Editing a minibinder against dephospho-CoA kinase

The target was dephospho-CoA kinase from the OM43 clade.

Target sequence: MLERKILIYGSIGSGKTTFSKEIFSGLPLFELDEINRNLIEPGNSGYIELKKIISAEYFDDDGHVNKKTLKVDLFNDNRLREKIENILHPLIFDELDKFIKGKDSYVVISPLVKTVLQKIKFDLKIKVVCNTNLQIKRVESRDNLEKNIIKKIIAYQENNYELVQPDFIFDSAGNLDVQLIKLKNIL

Starting binder sequence: MTEEEIERFMRLARQMEEILRDLLDRIESSDGDGDGDSEAQRNLIFKAFMYFEYHFYLAVFFARS

Predicted starting complex, target first:
């Protein structure tokens, strides 16, 4: 594999994480959702800071962050949202800074394309796509979200990606071997 | 969380980002003027995009169960 800084992005349910782990497993991988999930696990830095600032009602009987309770209030309570943002945003980007330090070659898998593009000059930007019906099915079963909500999330994310020019578009539902040959030609 | 609450949030976020995209397009279309004011304006608009990008990401991240 060439020594390169690679961005992999795509809307919810596109298969970007699976693609990255299958194709680029030999490179250091930073998967932003995985890091964020880890940060809010009991005992970790995000969890510790959240527990100081947000109400105990947002934690379940096991001590984990109660996502269901938080999501209800996140849309209606600007102060709560700002508190959580101010805690998690710096922490996730501190993890990104630690990850990239001293490395010439790596993969960043992120739905935050505008933010990471300001921070890192990537050699290669890969957009992962698939048909919308497949995305909806994947997300509905995985995340227990309603179809109409999933459609709106996809539309919003895709609109935001229009500012980004990918170097390669990978179809996660397409022929893998054909696309890998094409991808190797631009590496 | 109801479908209507999410729709309202996403409509407002989309409207804000459409305004920012429009402003960015106007700055980038203006005769290739690369003075310090244009660069500062572009940087502010990109910072605003980054704010709404993360804000939306956070809402989606916690909405997923």

Every structure and outcome described here was computed, and none was measured.

The first mutant, Phe61→Trp, gave a large predicted loss against the starting binder, which remained the baseline. Phe61, in the binder's second helix, had rested against target Asn36, Arg37, Ile40 and Lys67. With tryptophan there, the model could not place the binder reliably. The larger ring may have been hard to accommodate in this particular sequence, but there were no dependable new contacts to check.

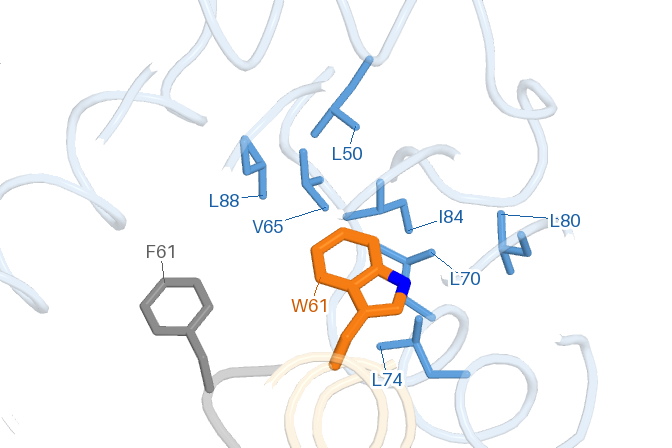
Phe61→Trp overlaid on the baseline pose, with the old side chain gray, the new one orange and target residues, including Leu70, Leu74 and Leu88, blue. Each close-up shows one of several predicted models, with close polar atoms joined by dashes; the text goes by what most predictions agree on, which may be fewer bonds.

Met10→Ile, in the binder's first helix, was predicted to be strongly deleterious. The methionine had lain against target Lys152 and Ile153, and the mutant had no trustworthy bound arrangement. Isoleucine is branched near the backbone and less adaptable than methionine, though whether that mattered was unclear. The baseline stood.

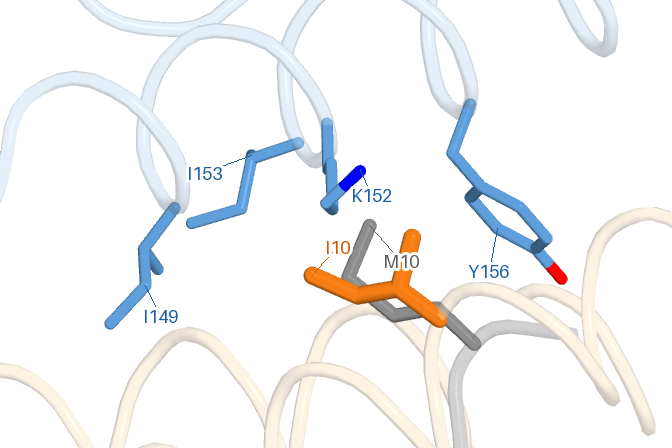
Met10→Ile overlaid on the baseline pose, near target Ile149, Lys152, Ile153 and Tyr156.

Tyr51→Ser + Tyr54→Phe + His55→Gln, all in the second helix, produced a predicted gain. Binder Tyr51 had only grazed target Glu85, whereas serine hydrogen-bonded to it. Binder Phe54 gave up the tyrosine's hydrogen bond to the backbone of target His89 but added contacts with Leu88 and Phe93, suggesting that a plain ring suited this largely nonpolar patch. Binder Gln55 preserved the histidine's hydrogen bonds to target Arg81 and Glu85. No single edit could take the credit, and all three entered the baseline.

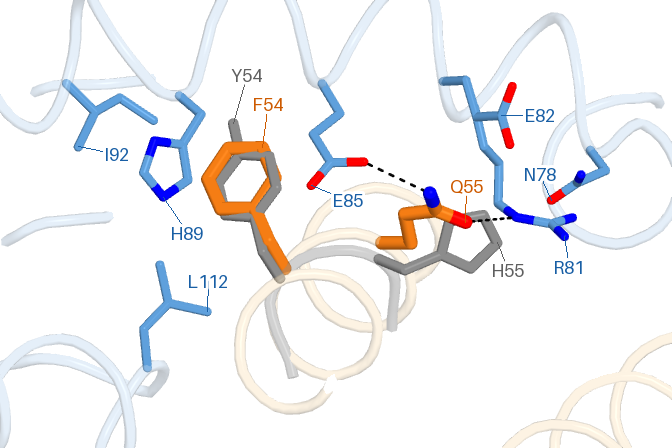
Tyr54→Phe and His55→Gln, with target Arg81, Glu85, His89, Ile92 and Leu112.

With Glu53→Lys + Ala63→Asp, the design was far less likely to bind, by the model. In the second helix, Glu53 had hydrogen-bonded to the target backbone at Val113, Lys114 and Thr115, and to the side chains of Thr115 and Asn160. Binder Ala63 had only brushed the target, including Phe75 and Asp143. The mutant could not be positioned with confidence. Lysine cannot accept hydrogen bonds as a carboxylate does, and the new aspartate might have repelled target Asp143, so either edit could have been responsible. Neither was kept.

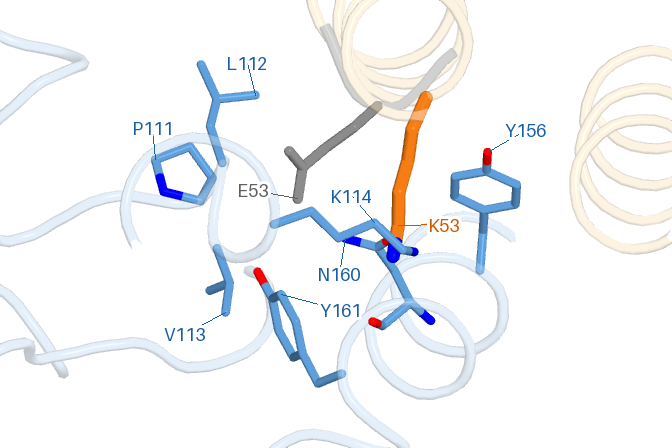
Glu53→Lys overlaid on the baseline pose, beside target Leu112, Val113, Lys114 and Asn160.

Met10→Ile was then made on the current baseline, where it was predicted to be beneficial and was adopted. Old and new side chains both touched target Lys152 and Tyr156. Elsewhere, binder Ile6 reached target Ile153, while hydrogen bonds from binder Arg8 to target Asn76 and from binder Glu53 to target Asn160 disappeared. These shifts did not readily explain the gain. The same edit had now gone both ways, so its effect evidently depended on the rest of the binder.

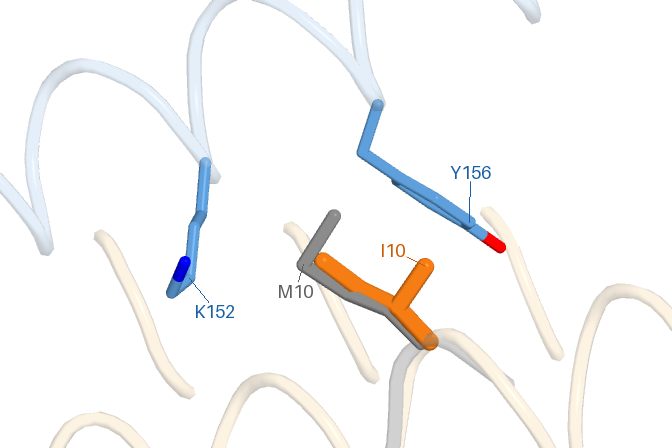
Met10→Ile, with target Lys152 and Tyr156.

Tyr57→Asp, in the second helix, came out about neutral in the prediction. The tyrosine had contacted target Leu32, Asp33, Pro111 and Leu112, with hydrogen bonds to Asp33 and Asn36. Aspartate retained only the Leu112 contact and put a negative charge near target Asp33. The contacts did not reveal why this cost so little. Tyrosine stayed in the baseline.

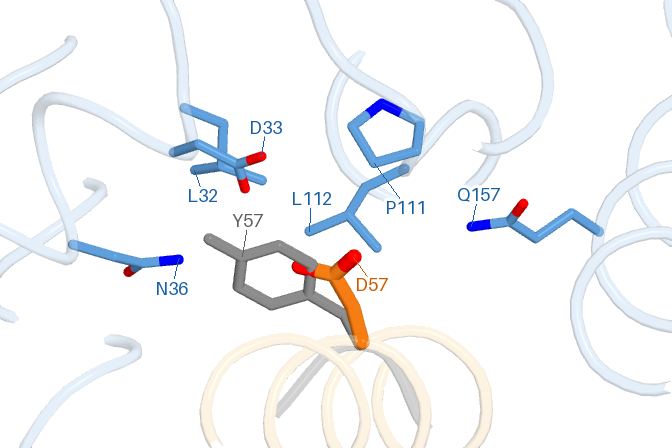
Tyr57→Asp among target Leu32, Asp33, Asn36, Pro111 and Leu112.

Ile6→Lys + Phe46→Leu brought a predicted loss and was set aside. From the first helix, Ile6 had nestled against target Phe75, Ile149, Lys152 and Ile153, of which lysine held only Phe75. In the second helix, Phe46 had skimmed target Gln118, and leucine made no consistent contact. A plausible reading was that a positive charge fitted poorly on a greasy surface beside target Lys152, although the edits were not separated.

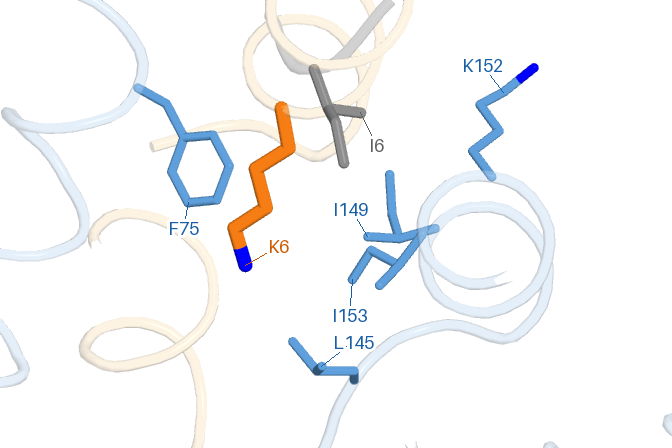
Ile6→Lys, with target Phe75, Ile149, Lys152 and Ile153.

Ile6→Val + Ser65→Asn made the design more likely to bind, by the model, and became the baseline. Binder Val6 stayed against target Phe75 and Lys152 while letting go of Ile149 and Ile153. At the binder's C-terminus, serine had hydrogen-bonded to the backbone of target Asp143. Asparagine lay against that residue, bonded to it through its own backbone and also reached the backbone of target Arg142. The extra polar reach may have helped while valine kept position 6 nonpolar, but their separate shares were unknown.

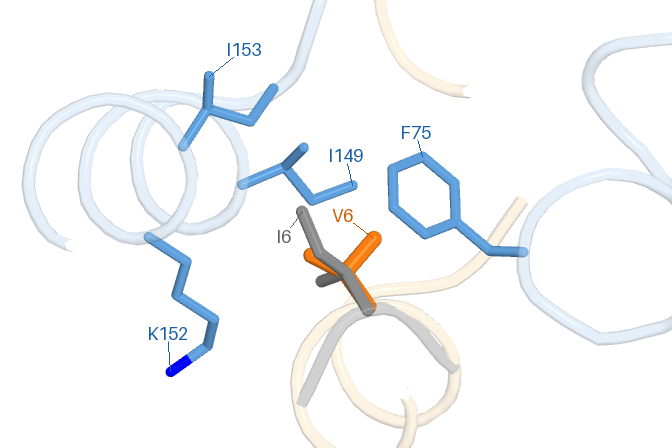
Ile6→Val, with target Phe75, Ile149, Lys152 and Ile153.

Phe52→Val, in the second helix, was predicted to be beneficial and was carried forward. Both side chains made only glancing contact with target Tyr156. Elsewhere, binder Val6 picked up target Ile149, and binder Glu17 lost a salt bridge to target Lys114. The local contacts offered no explanation, though removing a bulky ring might have let the helices settle differently.

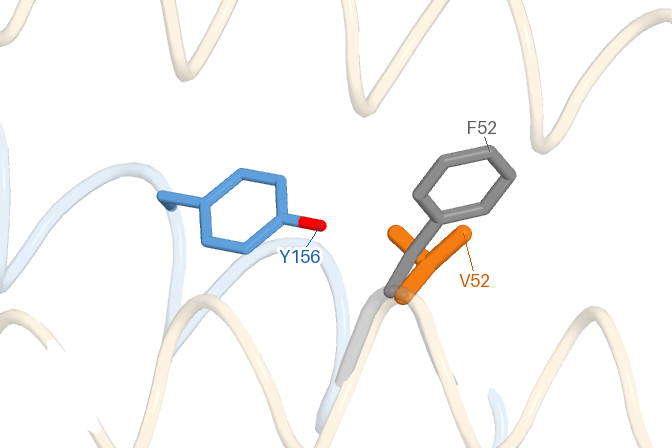
Phe52→Val beside target Tyr156.

For Thr2→Ile + Phe9→Trp + Asn65→Gln, the result was a large predicted loss, leaving the baseline unchanged. Near the binder's N-terminus, Ile2 met target Lys71 and Phe75 where threonine had just skirted Ile149, and binder Met1 lost its hold on target Phe75 and Ile149. Trp9, in the first helix, touched target Phe75 and Arg81 as phenylalanine had. Binder Gln65 contacted target Asp143 and Asn144 but lacked the hydrogen bond to Arg142. Disturbance at either end of the binder could have contributed, as could the larger ring.

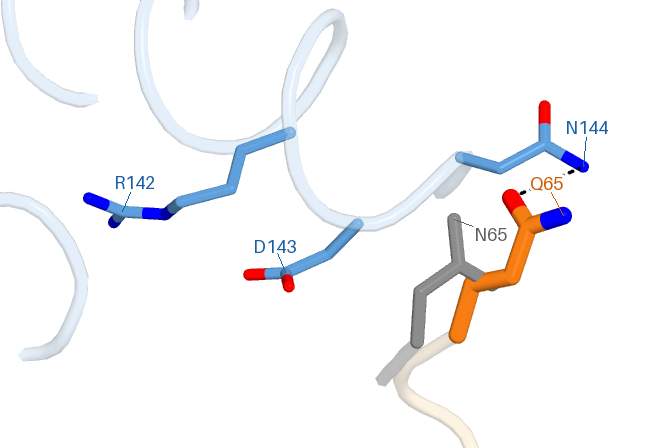
Asn65→Gln, with target Arg142, Asp143 and Asn144.

Phe61→Trp, made on the present baseline, was predicted to be neutral and was not retained. Tryptophan reproduced phenylalanine's contacts with target Asp33, Asn36, Arg37, Ile40 and Lys67. Binder Arg64 gained a backbone hydrogen bond to target Lys67, while binder Tyr57 lost its bond to target Asn36. There was apparently room for either ring, so size alone could not account for the loss in the starting sequence.

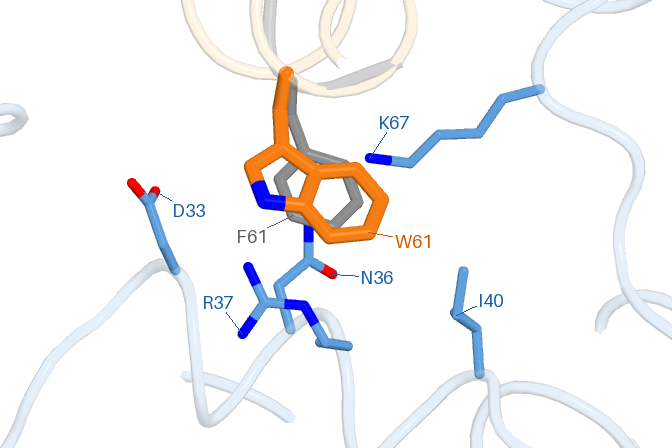
Phe61→Trp against target Asp33, Asn36, Arg37, Ile40 and Lys67.

Ala13→Lys + Met50→Glu + Phe61→Trp left the prediction about where it was. In the first helix, Lys13 maintained alanine's contact with target Tyr156 but brought its charge near target Arg81. In the second, Glu50 kept methionine's contact with target Thr115 and lost Gln118, while binder Trp61 again matched phenylalanine's partners. A salt bridge from binder Glu17 to target Lys114 returned, so small gains and costs may have cancelled. None of the edits was kept.

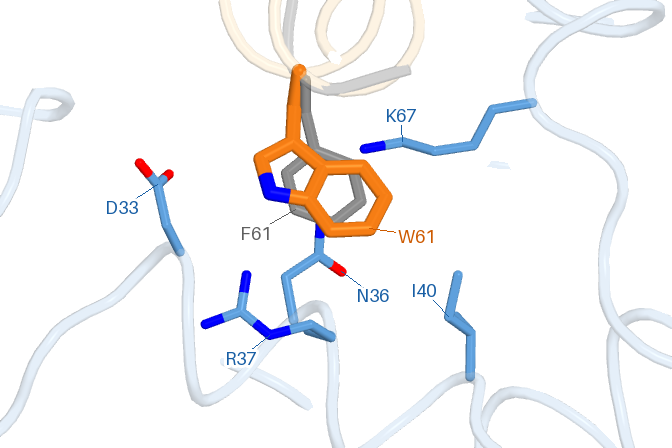
Phe61→Trp in the triple mutant, with target Asp33, Asn36, Arg37, Ile40 and Lys67.

Glu53→Leu was predicted to be severely deleterious and was discarded. Glutamate had hydrogen-bonded to the target backbone from Val113 to Thr115 and to the Thr115 side chain. With leucine, no reliable complex emerged. Consecutive backbone NH groups can cradle a carboxylate, and neither leucine nor the earlier lysine could fill that role. Because this edit came alone, it was the clearest evidence that binder Glu53 served as an anchor.

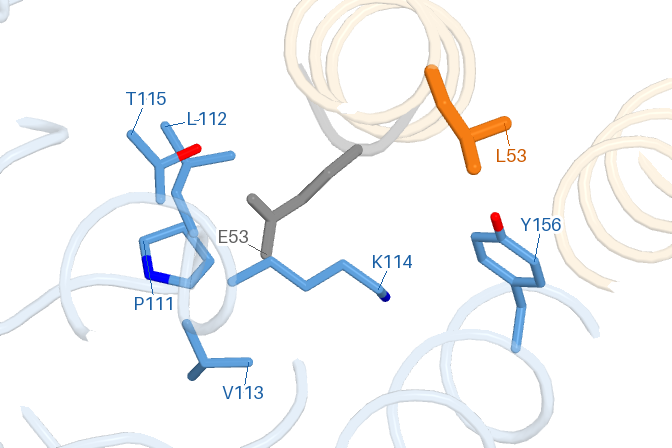
Glu53→Leu overlaid on the baseline pose, near target Leu112, Val113, Lys114 and Thr115.

Met50→Glu + Tyr57→Gln yielded no clear predicted change, and the baseline held. Binder Glu50 again touched target Thr115 without Gln118. Binder Gln57 exchanged tyrosine's hydrogen bonds to target Asp33 and Asn36 for bonds to target Gln157 and the Pro111 backbone, while staying against Leu112. The new bonds might have compensated, but since aspartate had also been tolerated, the simpler inference was that position 57 was permissive.

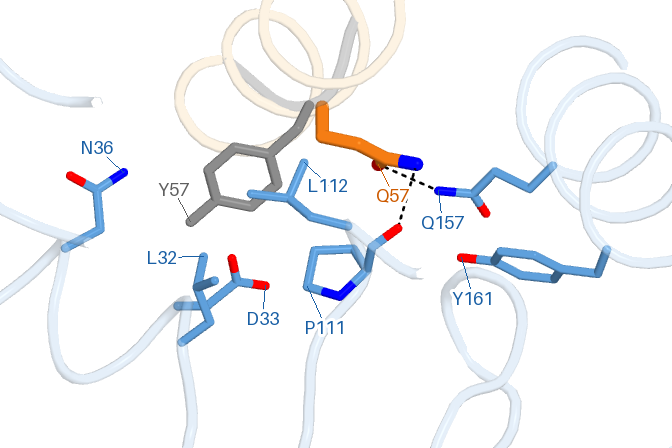
Tyr57→Gln among target Asp33, Asn36, Pro111, Leu112 and Gln157.

Ser30→Ala + Phe49→Leu + Met50→Glu was roughly neutral by the model and was not taken up. Position 30, in the first helix, had no lasting target contact with either side chain. In the second helix, Leu49 only grazed target Lys114, on which phenylalanine had rested, and binder Glu50 once more lost target Gln118. Packing at this part of the interface seemed to matter little.

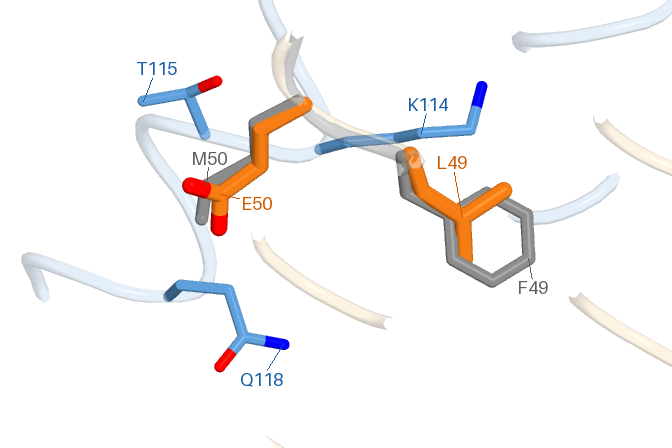
Phe49→Leu and Met50→Glu, with target Lys114, Thr115 and Gln118.

The best design overall carried Ile6→Val + Met10→Ile + Tyr51→Ser + Phe52→Val + Tyr54→Phe + His55→Gln + Ser65→Asn. By the model, it was far more likely to bind than the starting design, and its interface was predicted with confidence.

Final binder sequence: MTEEEVERFIRLARQMEEILRDLLDRIESSDGDGDGDSEAQRNLIFKAFMSVEFQFYLAVFFARN

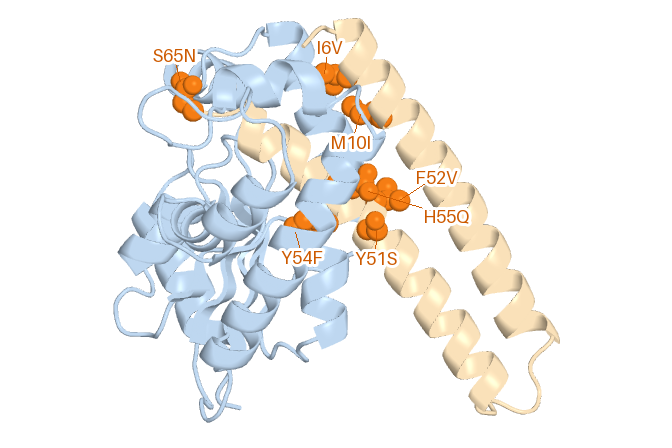
The whole final complex, with the target pale blue, the binder pale orange and the side chains that differ from the start as orange spheres.

What the predictions favored most clearly was a glutamate at binder position 53, facing the target backbone from Val113 to Thr115. Along the same helix, the preferred design had Phe54 against target Leu88, Ile92 and Phe93, and polar Ser51 and Gln55 bonding to target Glu85, a trio supported only as a set. Valine was favored over phenylalanine at binder position 52. Binder Phe56, Leu58, Phe61 and Phe62 supplied further nonpolar contact, though only position 61 was varied, with no benefit from tryptophan. The first helix presented branched nonpolar side chains, Val6 toward target Phe75 and Ile10 toward target Tyr156, the latter helping only after the second helix had changed. Binder Asn65, favored together with Val6, tied the C-terminus to target Arg142 and Asp143.

Binder positions 49, 50 and 57 tolerated the replacements tried. The predictions argued against the combination that put lysine at position 6, against enlarging positions 2, 9 and 65 together, and above all against giving up the carboxylate at position 53.